# Designing an antibody against an Xre/MbcA/ParS-like antitoxin domain

An arginine ends the target's chain, offering a binder both a charged side chain and a backbone terminus. The target is an antitoxin Xre/MbcA/ParS-like toxin-binding domain-containing protein, and the binder is an antibody Fv.

Target sequence: MSMQDMYLSAFKQEHWDTFVELFDEWYATLPTEWKEEARLRGIPEDIGRVLLCEMKDSALKWIEKKVPALGDQSPASYLETEEGTNALRAAILRMPR

Starting design: VH: QVQLQESGPGLVKPSETLSLTCTVSGFSILVVQHHWVRQAPGKGLEWLGVIEDEDFEEYNTPFTSRLTISVDTSKNQFSLKLSSVTAADTAVYYCARGLAPGGSHWGQGTLVTVSS VL: EIVLTQSPDFQSVTPKEKVTITCRASQSVSSYLHWYQQKPDQSPKLLIKHASILMSGIPSRFSGSGSGTDFTLTINSLEAEDAATYYCQQVYNWPYTFGQGTKLEIK

Structure prediction before any mutation:
Amino acid sequence: MSMQDMYLSAFKQEHWDTFVELFDEWYATLPTEWKEEARLRGIPEDIGRVLLCEMKDSALKWIEKKVPALGDQSPASYLETEEGTNALRAAILRMPR
Amino acid sequence: QVQLQESGPGLVKPSETLSLTCTVSGFSILVVQHHWVRQAPGKGLEWLGVIEDEDFEEYNTPFTSRLTISVDTSKNQFSLKLSSVTAADTAVYYCARGLAPGGSHWGQGTLVTVSS
Amino acid sequence: EIVLTQSPDFQSVTPKEKVTITCRASQSVSSYLHWYQQKPDQSPKLLIKHASILMSGIPSRFSGSGSGTDFTLTINSLEAEDAATYYCQQVYNWPYTFGQGTKLEIK
């Protein structure tokens, strides 16, 4: 079972949606240029909301880096499929804060 | 306003299981990481573990064999069970809501004494 | 496991003076370090998140700085109510860890 398969099996849409809503007020305060660059890089809006709030503009670099918690794959590689994107959502929910 | 309240027996006999519940009000425990932290009398803070949901928990290394943290989302509660206790487990036990939008919150703490 | 070492363990301080407490991590925690204040018989209170972001309601005399392995909590003009024990905590990786604490007393 791959790391993506493990995260995907833990993904729950209701939990992710509720989690993203926690960031609504914070996200509204962020620079428009960060939001636009994330969109242009193909980062889903909901994922971008969480990552930009938590990591600021470093989120844009993190997307491309190999991450040990993702099985030494990049978040960008997870985003290549719909299943991988849901696996990334589950992984983000479980990261230390 | 978010509030956390620890509850459970204040006295536990050696070798038995220490059991505590944290009741959260004012905020759903769903999708937020919640922690147990303890503090022995006169000592520093010791992180015990975290739970987010029934499929995600992490424990501090010394406790992996005897600590279980669980969640009951219908009651908005999370719980701690620590087995095979000794006098070294005497401490004030805190539950805490981890950092998330809306801030960080701690319960008032409950003293658990392990004694015959 | 990431070990946090605070300095000093104890300090007796005159009101209105500047106080500096340090926290050193055994490996980089980036900026994922929090500072807590704990008064006797009370639960810990989060003062500063992510090394330098002051929490709402915390007096501006408190500040934090640093990244990587070396972090500093500063109280600029100590008040009597600041007598407490201060803890750093890393939230970079599981398991979370706390520093051993720094106790401040008023002379």

Every structure and binding outcome here is computed, and none comes from a measurement.

Antibody residues carry H: for the heavy chain or L: for the light chain and are numbered sequentially along each. Target residues, such as the terminal R97, have no prefix. Each trial makes swaps in the parent, the best design so far.

At the start, the heavy chain lies against helix residues from H15 to W26 and forms salt bridges with K12 and R94, while CDR-L3 meets P96 and R97.

## Trial 1

Is the H:G102E/L:Y96I variant a stronger binder?

Prediction: Yes, it is modelled as stronger and becomes the parent. In CDR-L3, L:I96 still rests on P96 but lacks the tyrosine's hydrogen bond to the R97 backbone. H:Q33, H:H35 and H:L99 now bond to that backbone, perhaps because the smaller residue makes room, while H:D53 loses its salt bridge with R94. Position H:102 in CDR-H3 has no steady contact before or after, and neither swap can be credited alone.

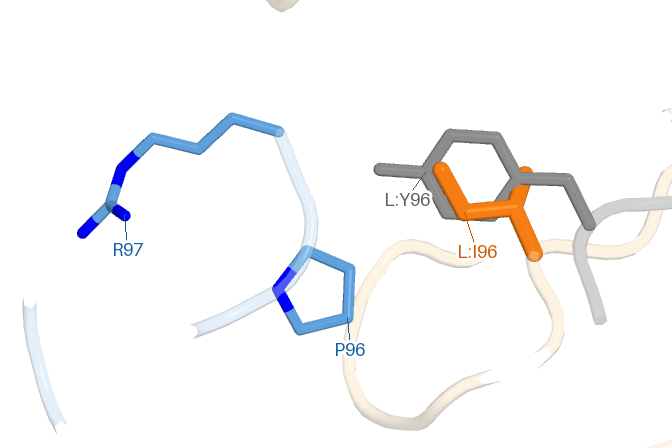
L:Y96I beside P96 and R97, with the old side chain gray, the new one orange and target residues blue. Only one of the repeated predictions is pictured each time, with dashes for its possible hydrogen bonds; the text follows the consensus of the predictions, so the two can differ.

## Trial 2

Is H:E54D/H:A100K likely to hurt the interaction with the target?

Prediction: No, it is expected to help, and both swaps carry forward. In CDR-H3, H:K100 reaches L22, which alanine did not, plausibly using the long hydrocarbon stem of lysine. H:Q33 also settles against R97. Neither acid at H:54 in CDR-H2 holds a contact, though an indirect contribution is possible.

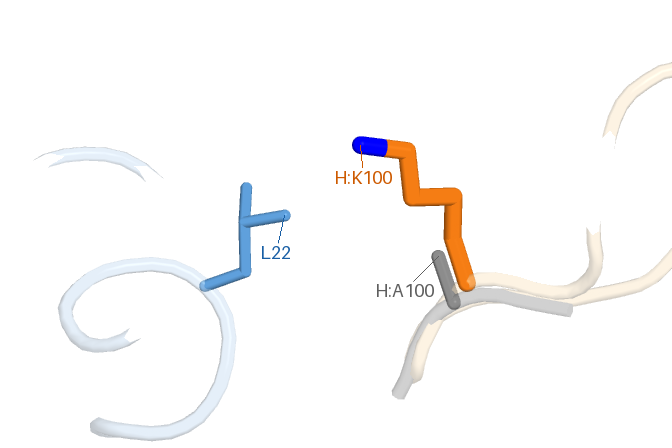
H:A100K beside the target's L22.

## Trial 3

Would L:Y32W be preferred over the parent for engaging the target?

Prediction: No, neither is computed to bind better, so the parent stays. The CDR-L1 tyrosine hydrogen-bonds to E54 and lies against E54, M55 and M95. Tryptophan gives up E54, keeps both methionines and adds W62, suggesting that either aromatic ring suits this largely nonpolar patch.

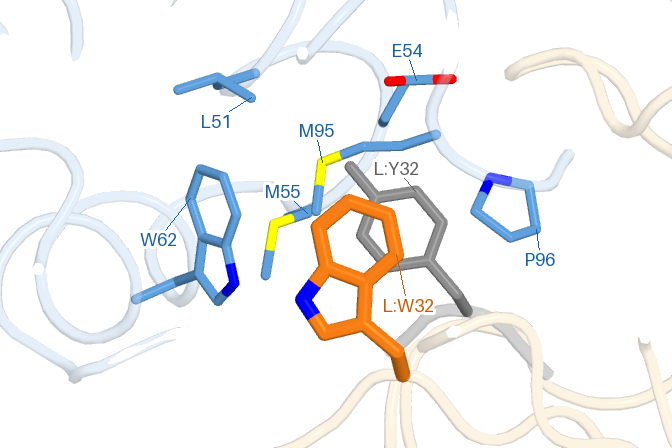
L:Y32W among E54, M55, W62 and M95.

## Trial 4

In the model, does H:L30S/H:P101M tighten or loosen the complex?

Prediction: It loosens the modelled complex and is dropped. Methionine at H:101 covers L22, F23 and W26 as proline did, but its CDR-H3 neighbours lose the H:L99 bond to R97 and the H:K100 contact with L22. Proline's rigidity may help shape this loop. The CDR-H1 swap has no steady contact either way, but cannot be ruled out.

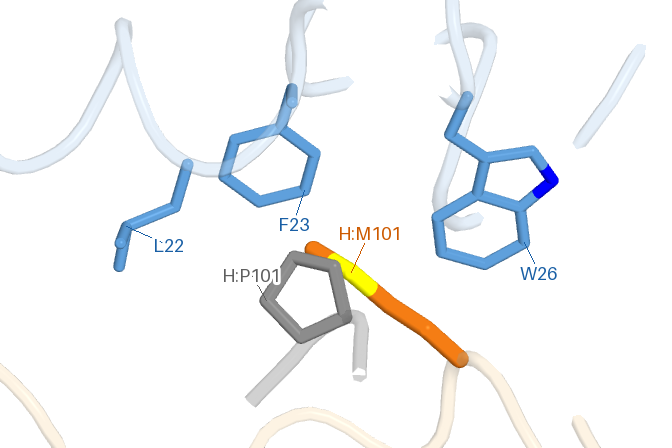
H:P101M with L22, F23 and W26.

## Trial 5

Does H:L99I/L:Y32L damage binding to the target?

Prediction: It does; computed binding suffers, and the parent stays. H:I99 touches L22 but loses the backbone bond to R97. L:L32 keeps only M55 of the tyrosine's three partners. Branching near the CDR-H3 backbone and loss of the broad ring could both contribute.

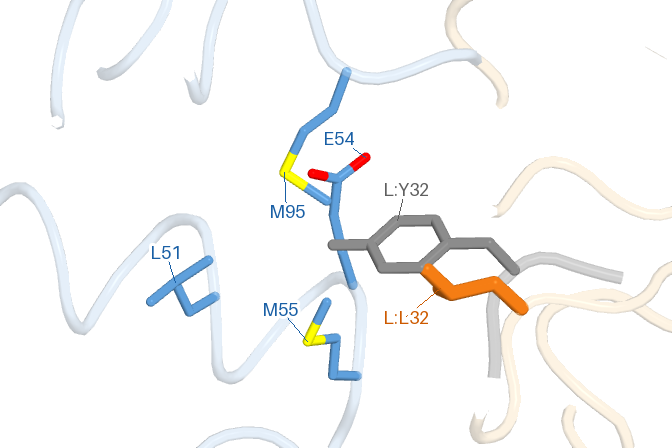
L:Y32L near E54, M55 and M95.

## Trial 6

If H:F56K/L:Y92I is introduced, is binding predicted to drop?

Prediction: Yes, it is predicted to drop sharply, and neither swap is kept. In CDR-H2, H:F56 lies against R94, whereas lysine only grazes it and brings a like charge. In CDR-L3, isoleucine trades a hydrogen bond to W62 for contact with P68. The salt bridge from H:D55 to K12 also goes, although H:E58 gains one with R94.

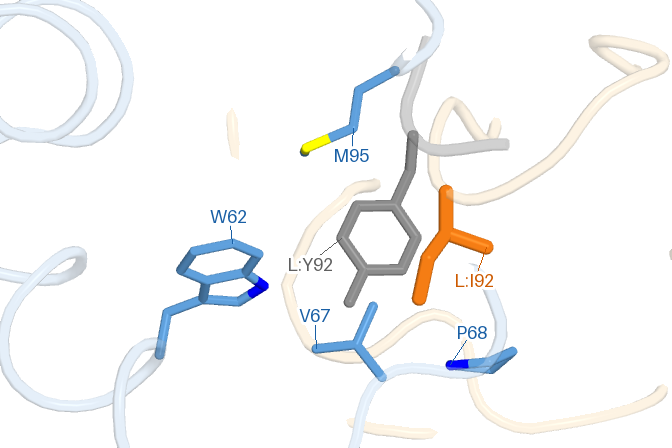
L:Y92I with W62, V67, P68 and M95.

## Trial 7

Is the L:H50Y/L:W94L variant a stronger binder?

Prediction: No, it is modelled as much weaker and is set aside. Two hydrogen bonds to the target's backbone disappear, from L:H50 in CDR-L2 to E54 and from L:W94 in CDR-L3 to R94. Tyrosine still touches E54. Leucine, which has no side-chain donor, keeps P96 but no longer reaches M95.

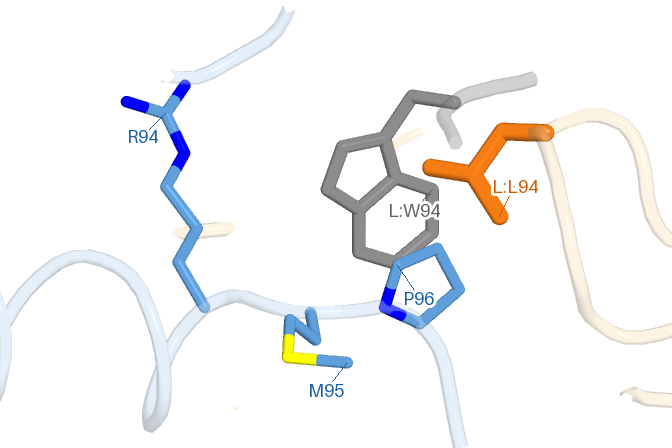
L:W94L beside R94, M95 and P96.

## Trial 8

Is L:H50K likely to hurt the interaction?

Prediction: Yes, it is expected to hurt badly, so histidine stays. Lysine loses the bond to the E54 backbone and merely brushes E54 and M55, while L:Y32 loses its own bond to E54. The histidine ring's fit seems to matter more than placing a positive charge near this glutamate.

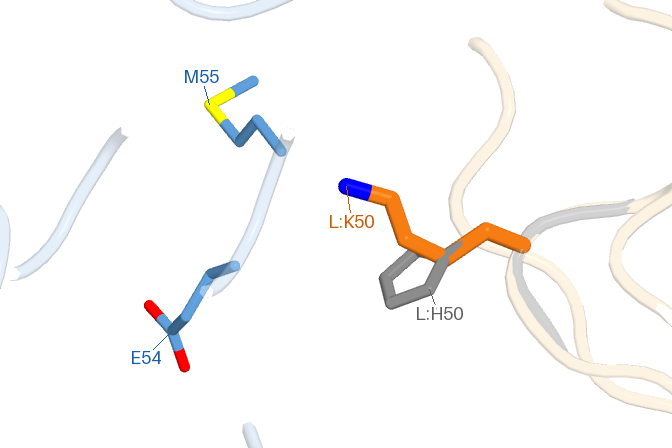
L:H50K near E54 and M55, with the old binder laid onto the new pose.

## Trial 9

Would L:N93M/L:W94I be preferred over the parent?

Prediction: No, the parent is computed to bind far better and remains. Position L:93 only skims the target with either residue. Isoleucine at L:94 keeps P96 but loses M95 and the bond to the R94 backbone, and the pose shifts. The echo of trial 7 points toward the missing tryptophan, without isolating it.

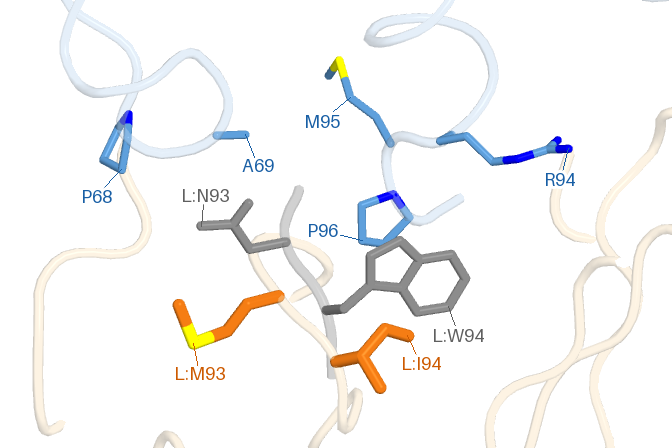
L:N93M/L:W94I with P68, R94, M95 and P96.

## Trial 10

In the model, does H:D53W/L:Y32L tighten or loosen the complex?

Prediction: It loosens the modelled complex and is not kept. In CDR-H2, tryptophan leans on H15, which aspartate hardly reached. However, L:L32 loses the E54 bond and makes only glancing contact with M55 and M95. Both variants with this leucine fare worse, consistent with a preference for an aromatic ring.

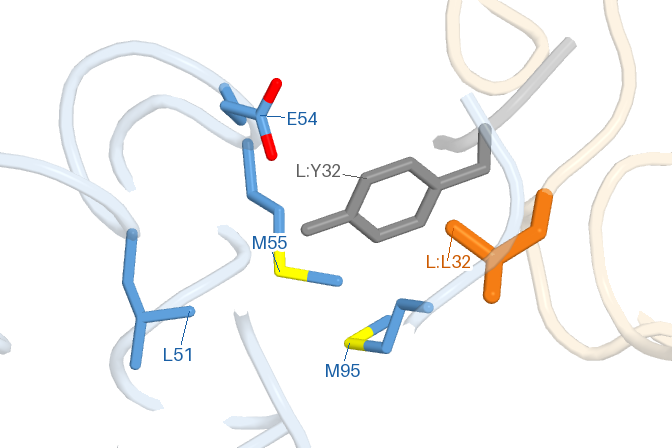
L:Y32L with L51, E54, M55 and M95.

## Trial 11

Does H:D55E/H:G98A damage binding?

Prediction: It does; computed binding suffers greatly, and the parent stands. Glutamate at H:55 in CDR-H2 preserves the salt bridge with K12. In CDR-H3, alanine sets a methyl group against R97, which glycine scarcely touched, and H:L99 loses its backbone bond there. Crowding of the terminus is plausible, though the longer acid may also matter.

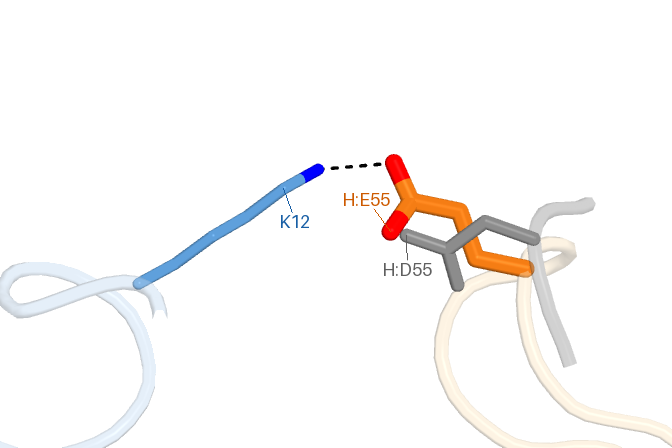
H:D55E beside the target's K12.

## Trial 12

With H:L99V/L:V91Y in place, is binding predicted to drop?

Prediction: Yes, a steep drop is predicted, and both swaps are discarded. H:V99 touches R97 without the former backbone bond, while L:Y91 in CDR-L3 meets P96 as valine did. H:K100 and H:P101 both leave L22. The bulky tyrosine or the branched valine may disturb how the loops sit around the target's tail.

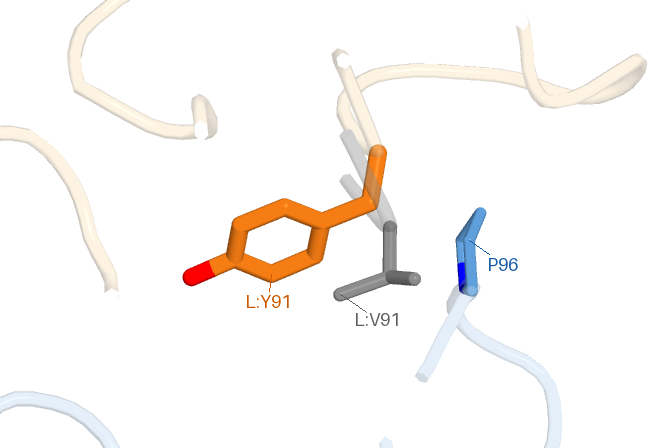
L:V91Y next to P96.

## Trial 13

Is the L:V91M/L:W94N variant a stronger binder?

Prediction: No, it is predicted to be far weaker, and the parent stays. Both original residues rest on P96, and L:W94 also holds M95 and the R94 backbone. The variant cannot be placed reliably on the target, so there are no new contacts to interpret.

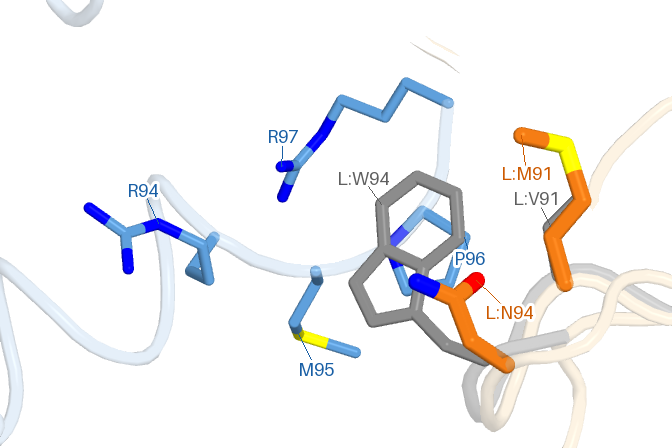
L:V91M/L:W94N near R94 through R97, with the variant laid onto the parent's pose.

## Trial 14

Is H:F56D likely to hurt the interaction?

Prediction: No, it is expected to stay about the same, and the parent is retained. Aspartate keeps the contact with R94 and adds a salt bridge to it, but H:D55 loses its bridge to K12. The gain and loss may cancel.

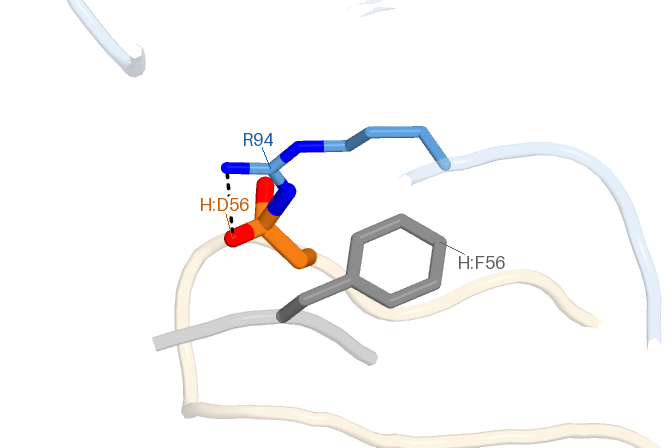
H:F56D beside the target's R94.

## Trial 15

Would H:G98E be preferred over the parent?

Prediction: No, the parent is computed to bind much better, so glycine stays. Like alanine in trial 11, glutamate presses on R97, while the H:L99 backbone bond and the L:K49 contact with W26 vanish. Even a charge complementary to arginine does not help, which suggests there is little room for a side chain.

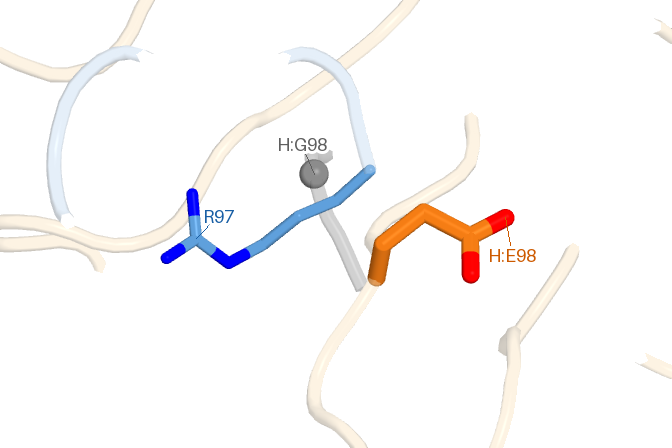
H:G98E beside the target's R97.

## Trial 16

In the model, does L:S30D tighten or loosen the complex?

Prediction: It tightens the modelled complex and becomes the parent. The CDR-L1 serine only brushed M55 and W62, whereas aspartate forms a salt bridge with K65, a likely source of the gain. The pose shifts, bringing H:F27 onto L22 and giving H:D55 a hydrogen bond to H15. H:K100 and H:P101 leave L22 and H:L99 loses its bond to R97, so those contacts appear dispensable in this pose.

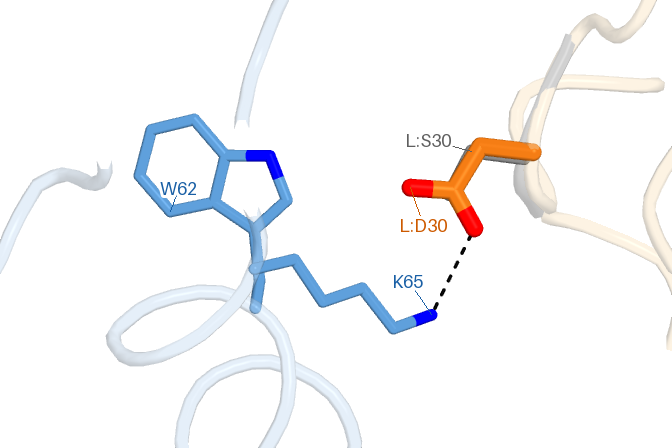
L:S30D with W62 and K65, the old binder laid onto the new pose.

## Trial 17

Does H:D55G/L:N93S damage binding?

Prediction: It does; computed binding suffers heavily, and neither swap carries forward. Glycine gives up the salt bridge to K12 and the hydrogen bond to H15, and new contacts from H:D54 to H15 and R94 apparently fail to compensate. Position L:93 just grazes P96 either way, making the lost aspartate the likelier, though unproven, cause.

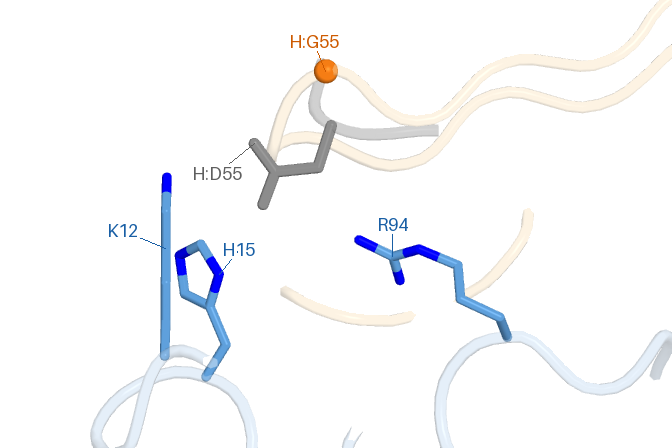
H:D55G with K12, H15 and R94.

## Trial 18

If L:V91T is introduced, is binding predicted to drop?

Prediction: No, it is predicted to stay level, and the parent is unchanged. Threonine has nearly the shape of valine and keeps the P96 contact, although the pose shifts and contacts elsewhere are exchanged. Compact size may matter more here than a wholly nonpolar side chain.

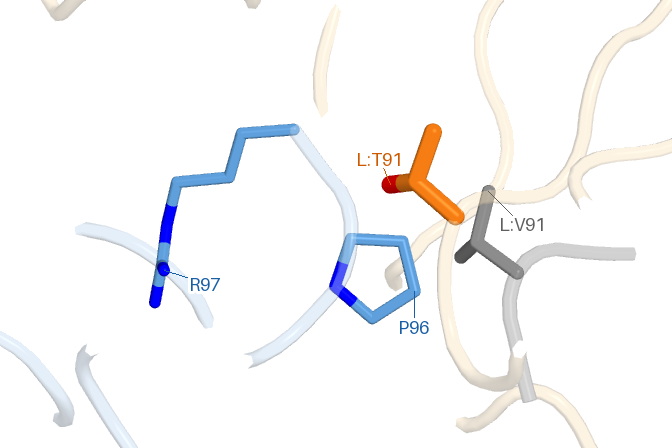
L:V91T near P96 and R97.

## What does this target want from a binder?

The best design comes from trial 16 and carries H:E54D/H:A100K/H:G102E/L:S30D/L:Y96I. It is predicted to bind far better than the start, with a confidently modelled interface.

Final design: VH: QVQLQESGPGLVKPSETLSLTCTVSGFSILVVQHHWVRQAPGKGLEWLGVIEDDDFEEYNTPFTSRLTISVDTSKNQFSLKLSSVTAADTAVYYCARGLKPEGSHWGQGTLVTVSS VL: EIVLTQSPDFQSVTPKEKVTITCRASQSVDSYLHWYQQKPDQSPKLLIKHASILMSGIPSRFSGSGSGTDFTLTINSLEAEDAATYYCQQVYNWPITFGQGTKLEIK

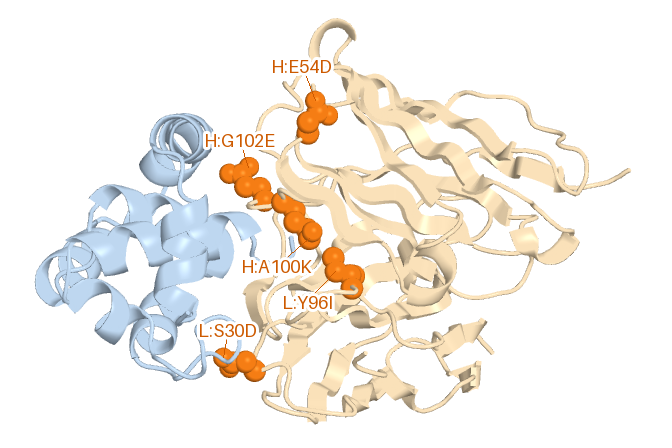
The final complex, with the target pale blue, the binder pale orange and side chains that differ from the start as orange spheres.

The predictions favor a close fit around the target's tail. H:Q33 and H:H35 hydrogen-bond to its backbone, L:I96 and a compact valine or threonine at L:91 meet P96, and glycine at H:98 seems to leave room for R97. L:W94 both covers P96 and bonds to the R94 backbone. Every variant lacking it fares far worse, although it is never swapped alone.

Beside the tail, they favor histidine at L:50 for the E54 backbone and an aromatic ring at L:32 for M55, W62 and M95. Nonpolar H:F27, H:V31, H:L99 and H:P101 cover the helix from H15 to W26. Acids suit the surrounding basic residues: L:D30 pairs with K65, H:D55 with K12 and H:E52 with R94, which also accepts phenylalanine or aspartate at H:56.

The predictions argue most directly against adding a side chain at H:98 or putting lysine at L:50. Paired swaps also caution against leucine at L:32, bulk at L:91, lysine at H:56, glycine at H:55, and replacing H:L99 or H:P101.